Side-chain swaps in a nanobody against Clostridium EcoKI subunit R

The site on this target, subunit R of the type I restriction enzyme EcoKI from Clostridium, poses a problem of mixed chemistry. Its largely helical surface sets basic and acidic side chains close to aromatic and aliphatic ones. A binder must accommodate both charges while covering the nonpolar surface between them. None of the binders described here has been made or assayed, and all structures and binding effects are predictions.

The target sequence, which may represent one domain, is: MFSDIISVISERDKYLASLIESIDKMLLVDSFTVILKSRAIGERVVKNIILIEGITGTDEMNQKDKINLLERQDFFRDDVYRSFHTLRVFGNRAIHDELEGVFETSLMVCRVLYRVLSWYVIVYVCCDFVPSSYIEPDIIGRIAESEKRVSDAVNLVLGKAYV

The starting design, a nanobody of 125 residues, is: EVQLLESGGGLVQPGGSLRLSCAASGRTSRLLFMGWFRQAPGKGREFVATIYIDVGDTYYGDSVKGRFTISRDNSKNTAYLQMNSLRAEDTAVYYCAAQNDDDDDPEDPSSYAYWGQGTQVTVSS

Folding the sequences together gives this model.
């Protein structure tokens, strides 16, 4: 899901790469953790940008203030700015158990995360990086097939005792 | 920097349907969520529905849940409110609203920076 991103980032920031790798492993296991880790990844990316750009005076800022600071300094494309706030907001909602349809939400959060990470890699890590456009369809298709396989396996184990 | 224009209001019989539209123009690519509020005569603004732009998650006020559906056309920067099974108490001015940076509570009108002029919906008894 993020293998192209991970391979590029791992040479510069192994901790960030490990966070991203854990998202792929957790996608079909724990949707709340996927959303929470996606916010944590957004926070680390913003922290890295602030450090790279030499911006000071941010130690007391929350994530919302940091995102808005970088936007005021014209670091973000509008869709990237929105995407950082999406990661922040949905991470907060997951902490407070305010989400409905958590699995479907986690799929869309991963798409948003890929947009952020692709932008981050191009701007700060590797300007020759070419994002994969097929990840969104492959994510949806793989998840639908895995859900079907899990459902089929559960039905076989339970012997259709339940209707 | 963002302008919202509602359309689709009108007079409808109880049990009928209407579809409201909210066209957004200006710097719309930063919008985090769009929503609908309504105001009946002598009352405050009531939350109707909201949709998050990136993830598509939707939220509804209790009085409209199951009857109203919010959706969005990304290609036209337009949010829609499909209103079914309309009742006399749905009579109100319906306002489109949007926000780009703070989501404290999408049900709270103070969370929205941009507002349309409103469109009248009247459900005749």
């Amino acid at each position: 899901m993020f293998s192209d991103i991970i391979s590029v980032i791992s040479e510069r920031d192994k901790y960030l790469a490990s966070l991203i790798e854990s998202i792929d492993k957790m996608l079909l296991v724990d949707s709340f953790t996927v959303i929470l880790k996606s916010r944590a990844i957004g926070e680390r990316v913003v922290k890295n940008i602030i450090l790279i750009e030499g911006i000071t005076g941010t130690d007391e800022m929350n994530q919302k203030d940091k995102i808005n600071l970088l936007e005021r300094q014209d670091f973000f494309r509008d869709d990237v700015y929105r995407s950082f706030h999406t990661l922040r907001v949905f991470g907060n909602r997951a902490i407070h158990d305010e989400l409905e349809g958590v699995f479907e939400t986690s799929l869309m959060v991963c798409r948003v995360l890929y947009r952020v990470l692709s932008w981050y890699v191009i701007v700060y890590v590797c300007c020759d990086f070419v994002p994969s456009s097929y990840i969104e369809p492959d994510i949806i298709g793989r998840i639908a097939e895995s859900e079907k396989r899990v459902s089929d396996a559960v039905n076989l184990v339970l012997g259709k005792a339940y209707v | 920097e963002v302008q919202l224009l509602e359309s689709g209001g009108g007079l409808v019989q109880p049990g009928g349907s209407l579809r409201l539209s909210c066209a957004a123009s200006g710097r719309t690519s930063r919008l985090l969520f769009m929503g609908w509020f309504r105001q009946a005569p002598g009352k405050g603004r009531e939350f109707v529905a909201t949709i998050y732009i990136d993830v598509g998650d939707t939220y509804y006020g209790d009085s409209v849940k199951g009857r109203f559906t919010i959706s969005r056309d990304n290609s036209k920067n337009t949010a829609y409110l499909q209103m079914n099974s309309l009742r006399a108490e749905d009579t109100a001015v319906y306002y489109c609203a949007a926000q780009n940076d703070d989501d404290d509570d999408p049900e709270d009108p103070s969370s929205y920076a941009y507002w349309g002029q409103g469109t009248q919906v009247t459900v005749s008894s």

Numbering runs sequentially along each chain and follows no antibody scheme. At the start, the binder's CDR1 lies along target E71, D78 and Y81 through T86. CDR2 spans target R82, V89, F90, R93 and R115, and an acidic stretch of CDR3 faces target K64 and R88. Each variant is built on and compared with the working design, the best one up to that point.

The first variant combines R to S at position 30 in CDR1 with D to A at 54 and D to L at 57 in CDR2, and predicted binding drops sharply. S30 loses the arginine's salt bridge to target E71. A54 gives up salt bridges to target R82 and R115 and a hydrogen bond to T86, while L57 still touches target T105 but cannot hydrogen-bond to it. Lost charge pairing is a plausible cause, though no swap is isolated.

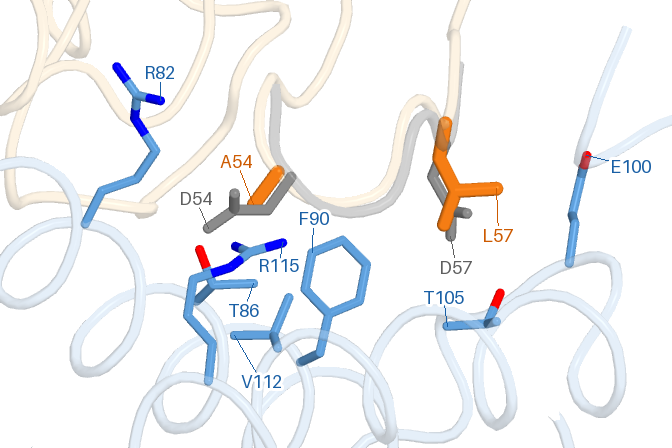
D to A at 54 and D to L at 57 near target R82, T86, F90, T105 and R115, with old side chains gray, new ones orange and target residues blue. Each close-up shows one of several predicted models, with close polar atoms joined by dashes; only those that persist from model to model count as bonds in the text.

The variant with L to I at position 32 in CDR1, plus D to E at 101 and D to N at 103 in CDR3, is predicted to be strongly affinity-lowering. I32 trades contact with target T86 for R82. E101 loses a backbone hydrogen bond to target R88, and neutral N103 loses the salt bridge to it. These chemically modest changes together appear to loosen CDR3 from that arginine.

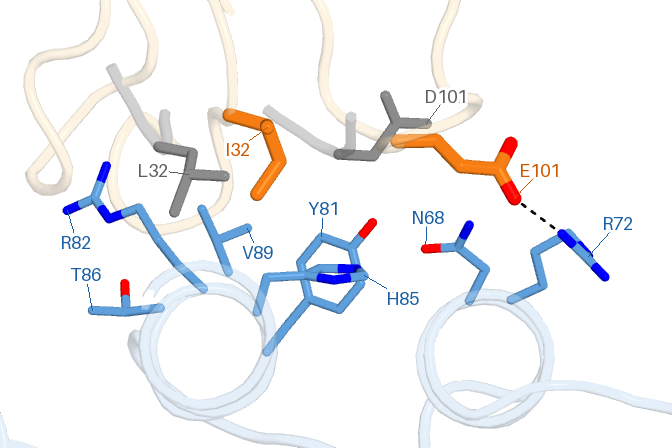
L to I at 32 and D to E at 101, with target Y81, R82, H85 and T86.

With P to I at position 106 in CDR3, the modelled complex binds far less tightly than the working design. Both residues only graze target R93, so local contacts do not explain the loss. The pose shifts, however, and binder R27 and R30 lose contact with target D78. Removing the proline's backbone constraint may disturb this particular version of the loop.

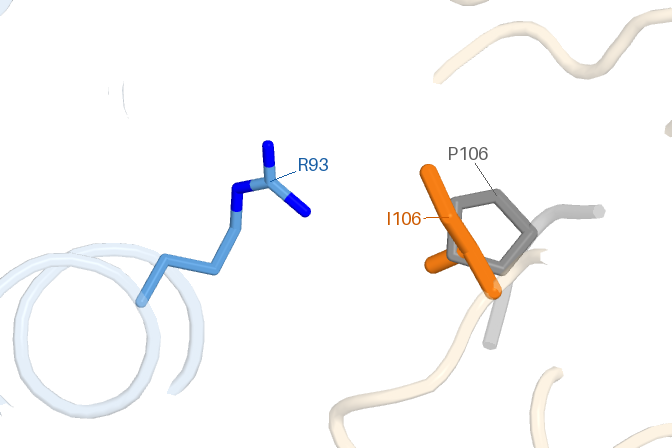
P to I at 106, with target R93.

Here D to N at position 103, together with P to I at 106, lowers predicted binding steeply. Binder D103 had paired with target R88 and rested against V89, and an amide cannot replace its charge. The variant has no reliable modelled placement, so its contacts cannot be read.

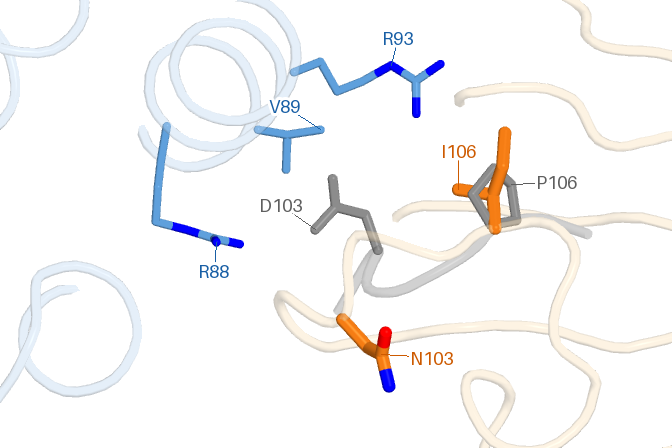
D to N at 103 and P to I at 106, with target R88, V89 and R93.

The single swap L to W at position 32 is computed to be strongly affinity-lowering. The leucine sits against target H85 and T86, whereas the tryptophan variant finds no dependable binding arrangement. An indole may simply be too large for the space beside this helix.

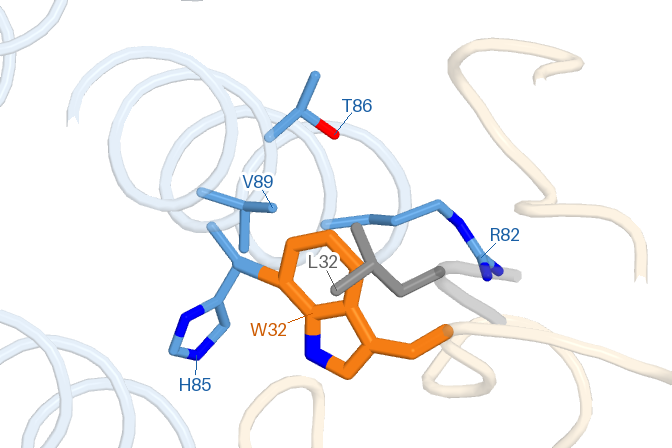
L to W at 32, with target R82, H85, T86 and V89.

The complex carrying S to G at position 29 in CDR1 is predicted to bind more tightly than the working design. Glycine gives up the serine's contact with target D78 but keeps the backbone hydrogen bond to R82, and binder D102 gains a backbone hydrogen bond to target R88. The main chain seems to be what matters here, and glycine may let it settle more easily. This variant becomes the working design.

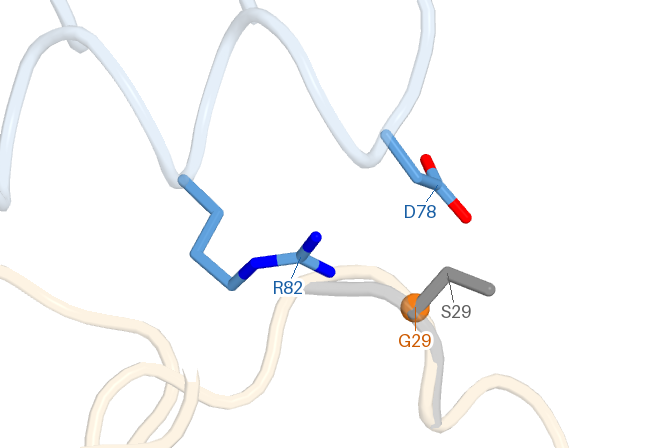
S to G at 29, with target D78 and R82.

Here D to L at position 54, D to G at 101 and D to R at 102 greatly reduce predicted binding. L54 still touches target R82 but forms no salt bridge to it or to R115. G101 bonds to target N68 through its backbone. R102 loses the aspartate's salt bridge to target K64 and brings positive charge near target R72. Stripping acids from a basic surface and adding a like charge probably both contribute.

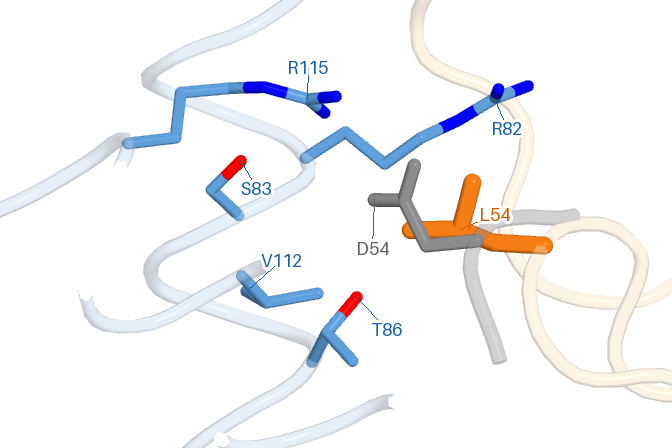
D to L at 54, with target R82, S83, T86, V112 and R115.

The variant with L to I at position 31 in CDR1 and D to P at 101 is predicted to be affinity-enhancing. Residue 31 only brushes target R82 in either form. P101 exchanges a hydrogen bond to target N68 for contact with the rings of Y81 and H85, and binder R27 gains a salt bridge to target E71. Proline suits an aromatic surface and may stiffen CDR3, although its share of the gain is not isolated. Both swaps are carried forward.

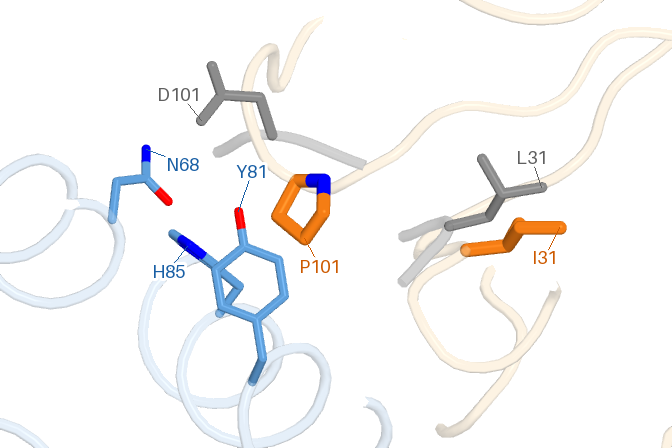
D to P at 101 and L to I at 31, with target N68, Y81 and H85.

With G to D at position 29, Y to A at 59 in CDR2 and D to F at 102, the complex is expected to bind less tightly than the working design. D29 keeps its backbone bond to target R82 but sets a carboxylate beside target D78, where repulsion is likely. A59 loses the tyrosine's hydrogen bond and packing with target R93, and F102 loses the hydrogen bond to target N68.

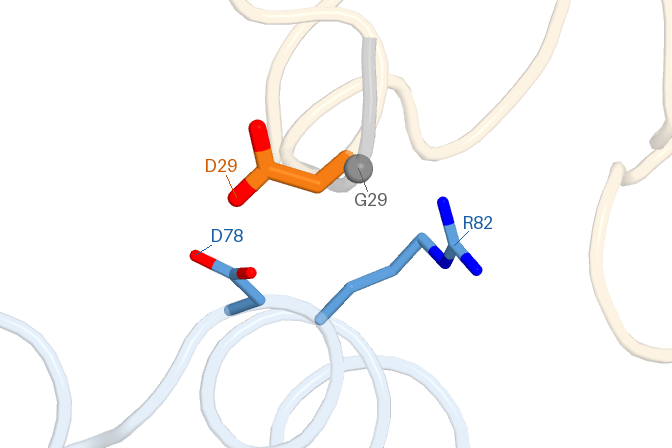
G to D at 29, with target D78 and R82.

Here G to Y at position 29, Y to L at 59 and D to M at 104 in CDR3 lower predicted binding. Y29 lies against target D78 while binder R27 and R30 lose contact with it, which suggests crowding. L59 scarcely reaches target R93. M104 loses the salt bridge to target R88, and although binder D103 takes it up, this apparently does not offset the combined losses.

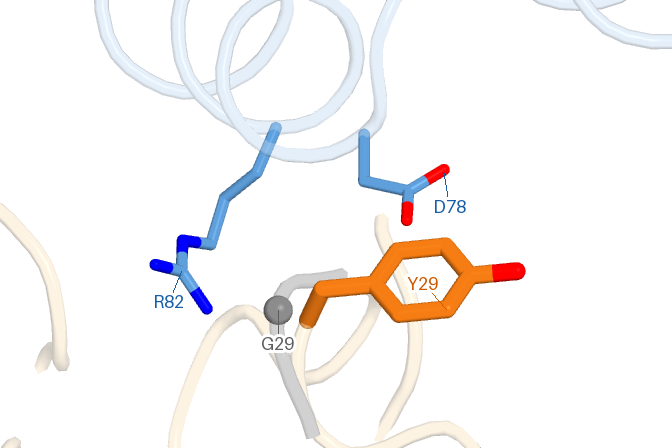
G to Y at 29, with target D78 and R82.

The variant with R to Y at position 30, Y to Q at 52 in CDR2 and Y to S at 59 is modelled as strongly affinity-lowering. Y30 keeps the arginine's neighbors but reduces its salt bridge with target E71 to a hydrogen bond. Q52 bonds to target T86 yet leaves V89, and S59 loses target R93. Smaller polar side chains seem poor substitutes for the CDR2 rings.

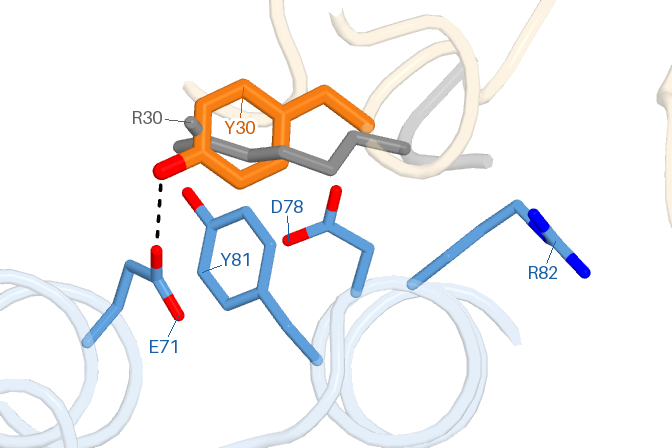
R to Y at 30, with target E71, D78, Y81 and R82.

With R to Y at position 30, P to V at 101 and D to Q at 102, the complex is predicted to bind far less tightly than the working design. Y30 hydrogen-bonds to target E71 and D78 but offers them no charge. V101 keeps target Y81 and loses H85, while Q102 loses the hydrogen bond to target N68. Every replacement of binder R30 accompanies a large loss, though always alongside other swaps.

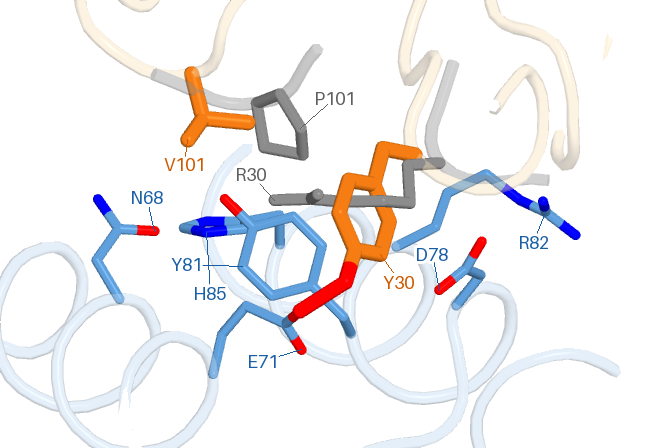
R to Y at 30 and P to V at 101, with target E71, D78, Y81 and H85.

Here P to I at position 106, now on the improved design, keeps predicted binding about steady and is not adopted. I106 lightly touches target R93, and binder R27 loses its salt bridge to target E71. The same swap was very costly in the starting design, so its effect depends on context. The proline now at 101 may make the loop more tolerant.

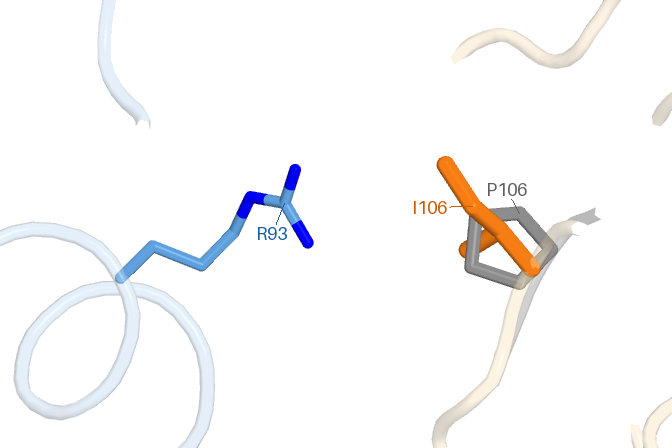
P to I at 106, with target R93.

The variant with F to A at position 33 in CDR1, I to W at 53 in CDR2 and D to S at 57 is computed to be affinity-enhancing. Positions 33 and 53 make no persistent target contact before or after. S57 retains contact with target F90 and the hydrogen bond to T105 while shedding a charge. Elsewhere, binder R30 gains a salt bridge to target D78, and P101 reaches target R82. The benefit may come indirectly from reshaped loops, and all three swaps enter the working design.

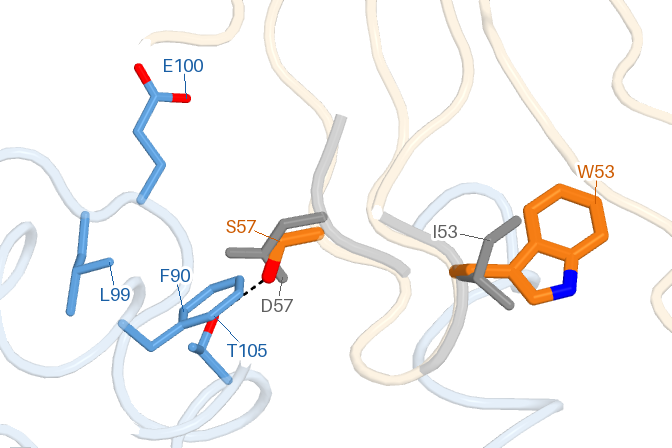
D to S at 57 and I to W at 53, with target F90, L99, E100 and T105.

With D to E at position 54, D to S at 103 and P to I at 106, the modelled complex binds more tightly than the working design. E54 keeps the salt bridges to target R82 and R115 and adds hydrogen bonds and packing with S83 and T86. Positions 103 and 106 are peripheral before and after. Binder Y52 gains a hydrogen bond to target R93, while S57 loses target F90 and T105. The longer acid is the likeliest source of the gain, though it is not tested alone. All three swaps are kept.

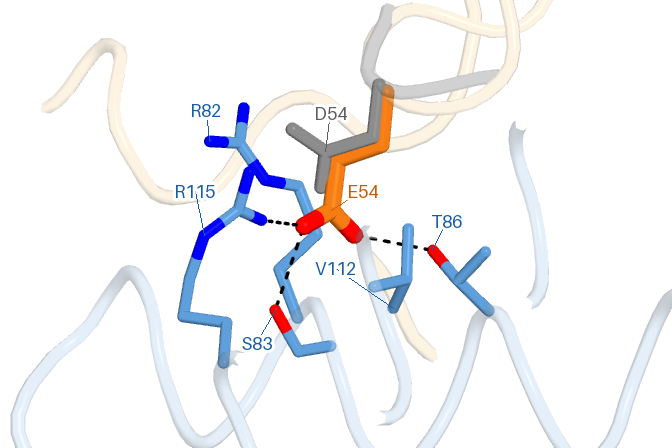
D to E at 54, with target R82, S83, T86, V112 and R115.

Here I to R at position 31, Y to K at 52 and S to K at 103 sharply lower predicted binding. No trustworthy placement emerges, so the explanation rests on the earlier contacts. The replaced residues lay near target R82, R93 and R88, respectively, making charge repulsion plausible. Lysine at 52 also removes the ring that covered target V89 and F90.

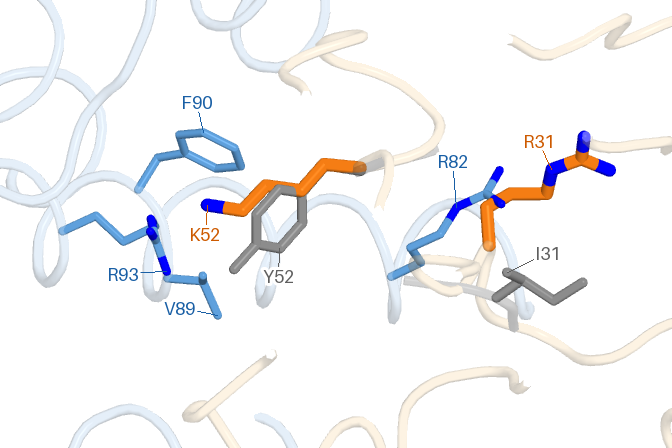
Y to K at 52 and I to R at 31, laid onto the earlier design's pose, with target R82, V89, F90 and R93.

The single swap D to L at position 102 is predicted to be affinity-lowering. The aspartate lies against target K64, N68 and H85 and hydrogen-bonds to N68, whereas leucine makes only a backbone bond to K64. Binder Y52 also loses its hydrogen bond to target R93. This polar spot appears to prefer a small acid to a hydrocarbon of similar size.

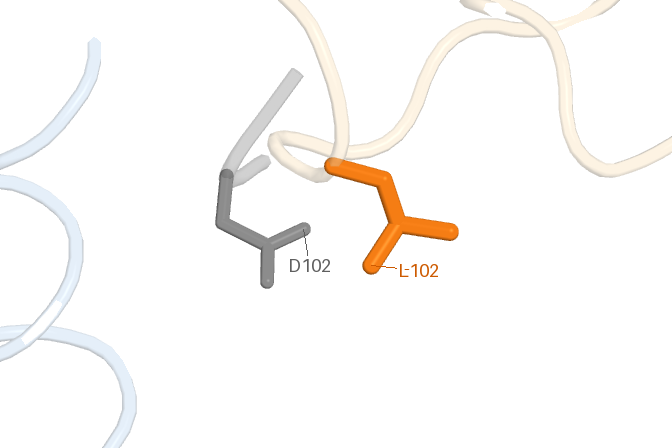
D to L at 102, with the old binder laid onto the new pose and no target residue close enough to draw.

With I to V at position 31, the complex is expected to bind about as tightly as the working design, which keeps its isoleucine. Both residues hydrogen-bond to target R82 through the backbone, so the missing methyl group probably matters little.

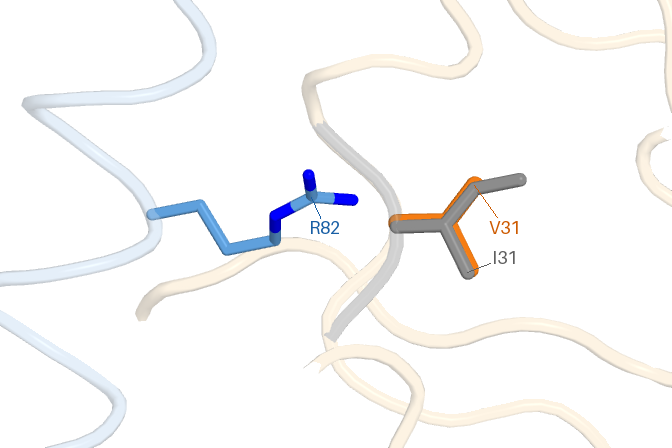
I to V at 31, with target R82.

The best design overall carries G29, I31, A33, W53, E54, S57, P101, S103 and I106. It is predicted to bind far better than the starting design, and its interface is modelled with confidence.

Its sequence is: EVQLLESGGGLVQPGGSLRLSCAASGRTGRILAMGWFRQAPGKGREFVATIYWEVGSTYYGDSVKGRFTISRDNSKNTAYLQMNSLRAEDTAVYYCAAQNPDSDDIEDPSSYAYWGQGTQVTVSS

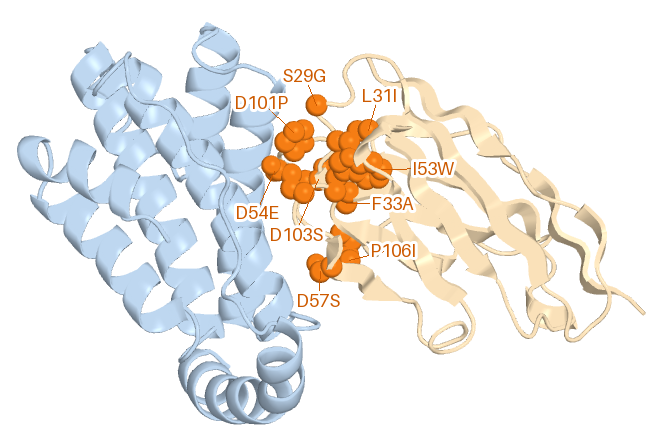
The whole final complex, with the target pale blue, the binder pale orange and side chains that differ from the start shown as orange spheres.

The predictions favor a binder organized around target R82. Binder T28, G29 and I31 hydrogen-bond to it through their backbones, with glycine preferred at 29 and a small branched aliphatic residue sufficient at 31. An acid at binder position 54, glutamate in the best design, pairs with target R82 and R115. Binder arginines at 27 and 30 serve the acidic patch of target E71 and D78. Tyrosines at 52 and 59, with valine at 55, cover the surface around target V89, F90, R93 and M108. In CDR3, proline at 101 fits against target Y81 and H85, while aspartates at 102 and 104 engage target K64, N68 and R88.

The predictions disfavor tryptophan at binder position 32 and leucine at 102, each tested alone. Combined swaps also argue against acidic or bulky residues at 29, neutral residues at 30 or 54, loss of the CDR2 tyrosines, and added positive charge facing the target's arginines. Even a peripheral position such as 106 can alter predicted binding, so a swap there is best judged in the design that will carry it.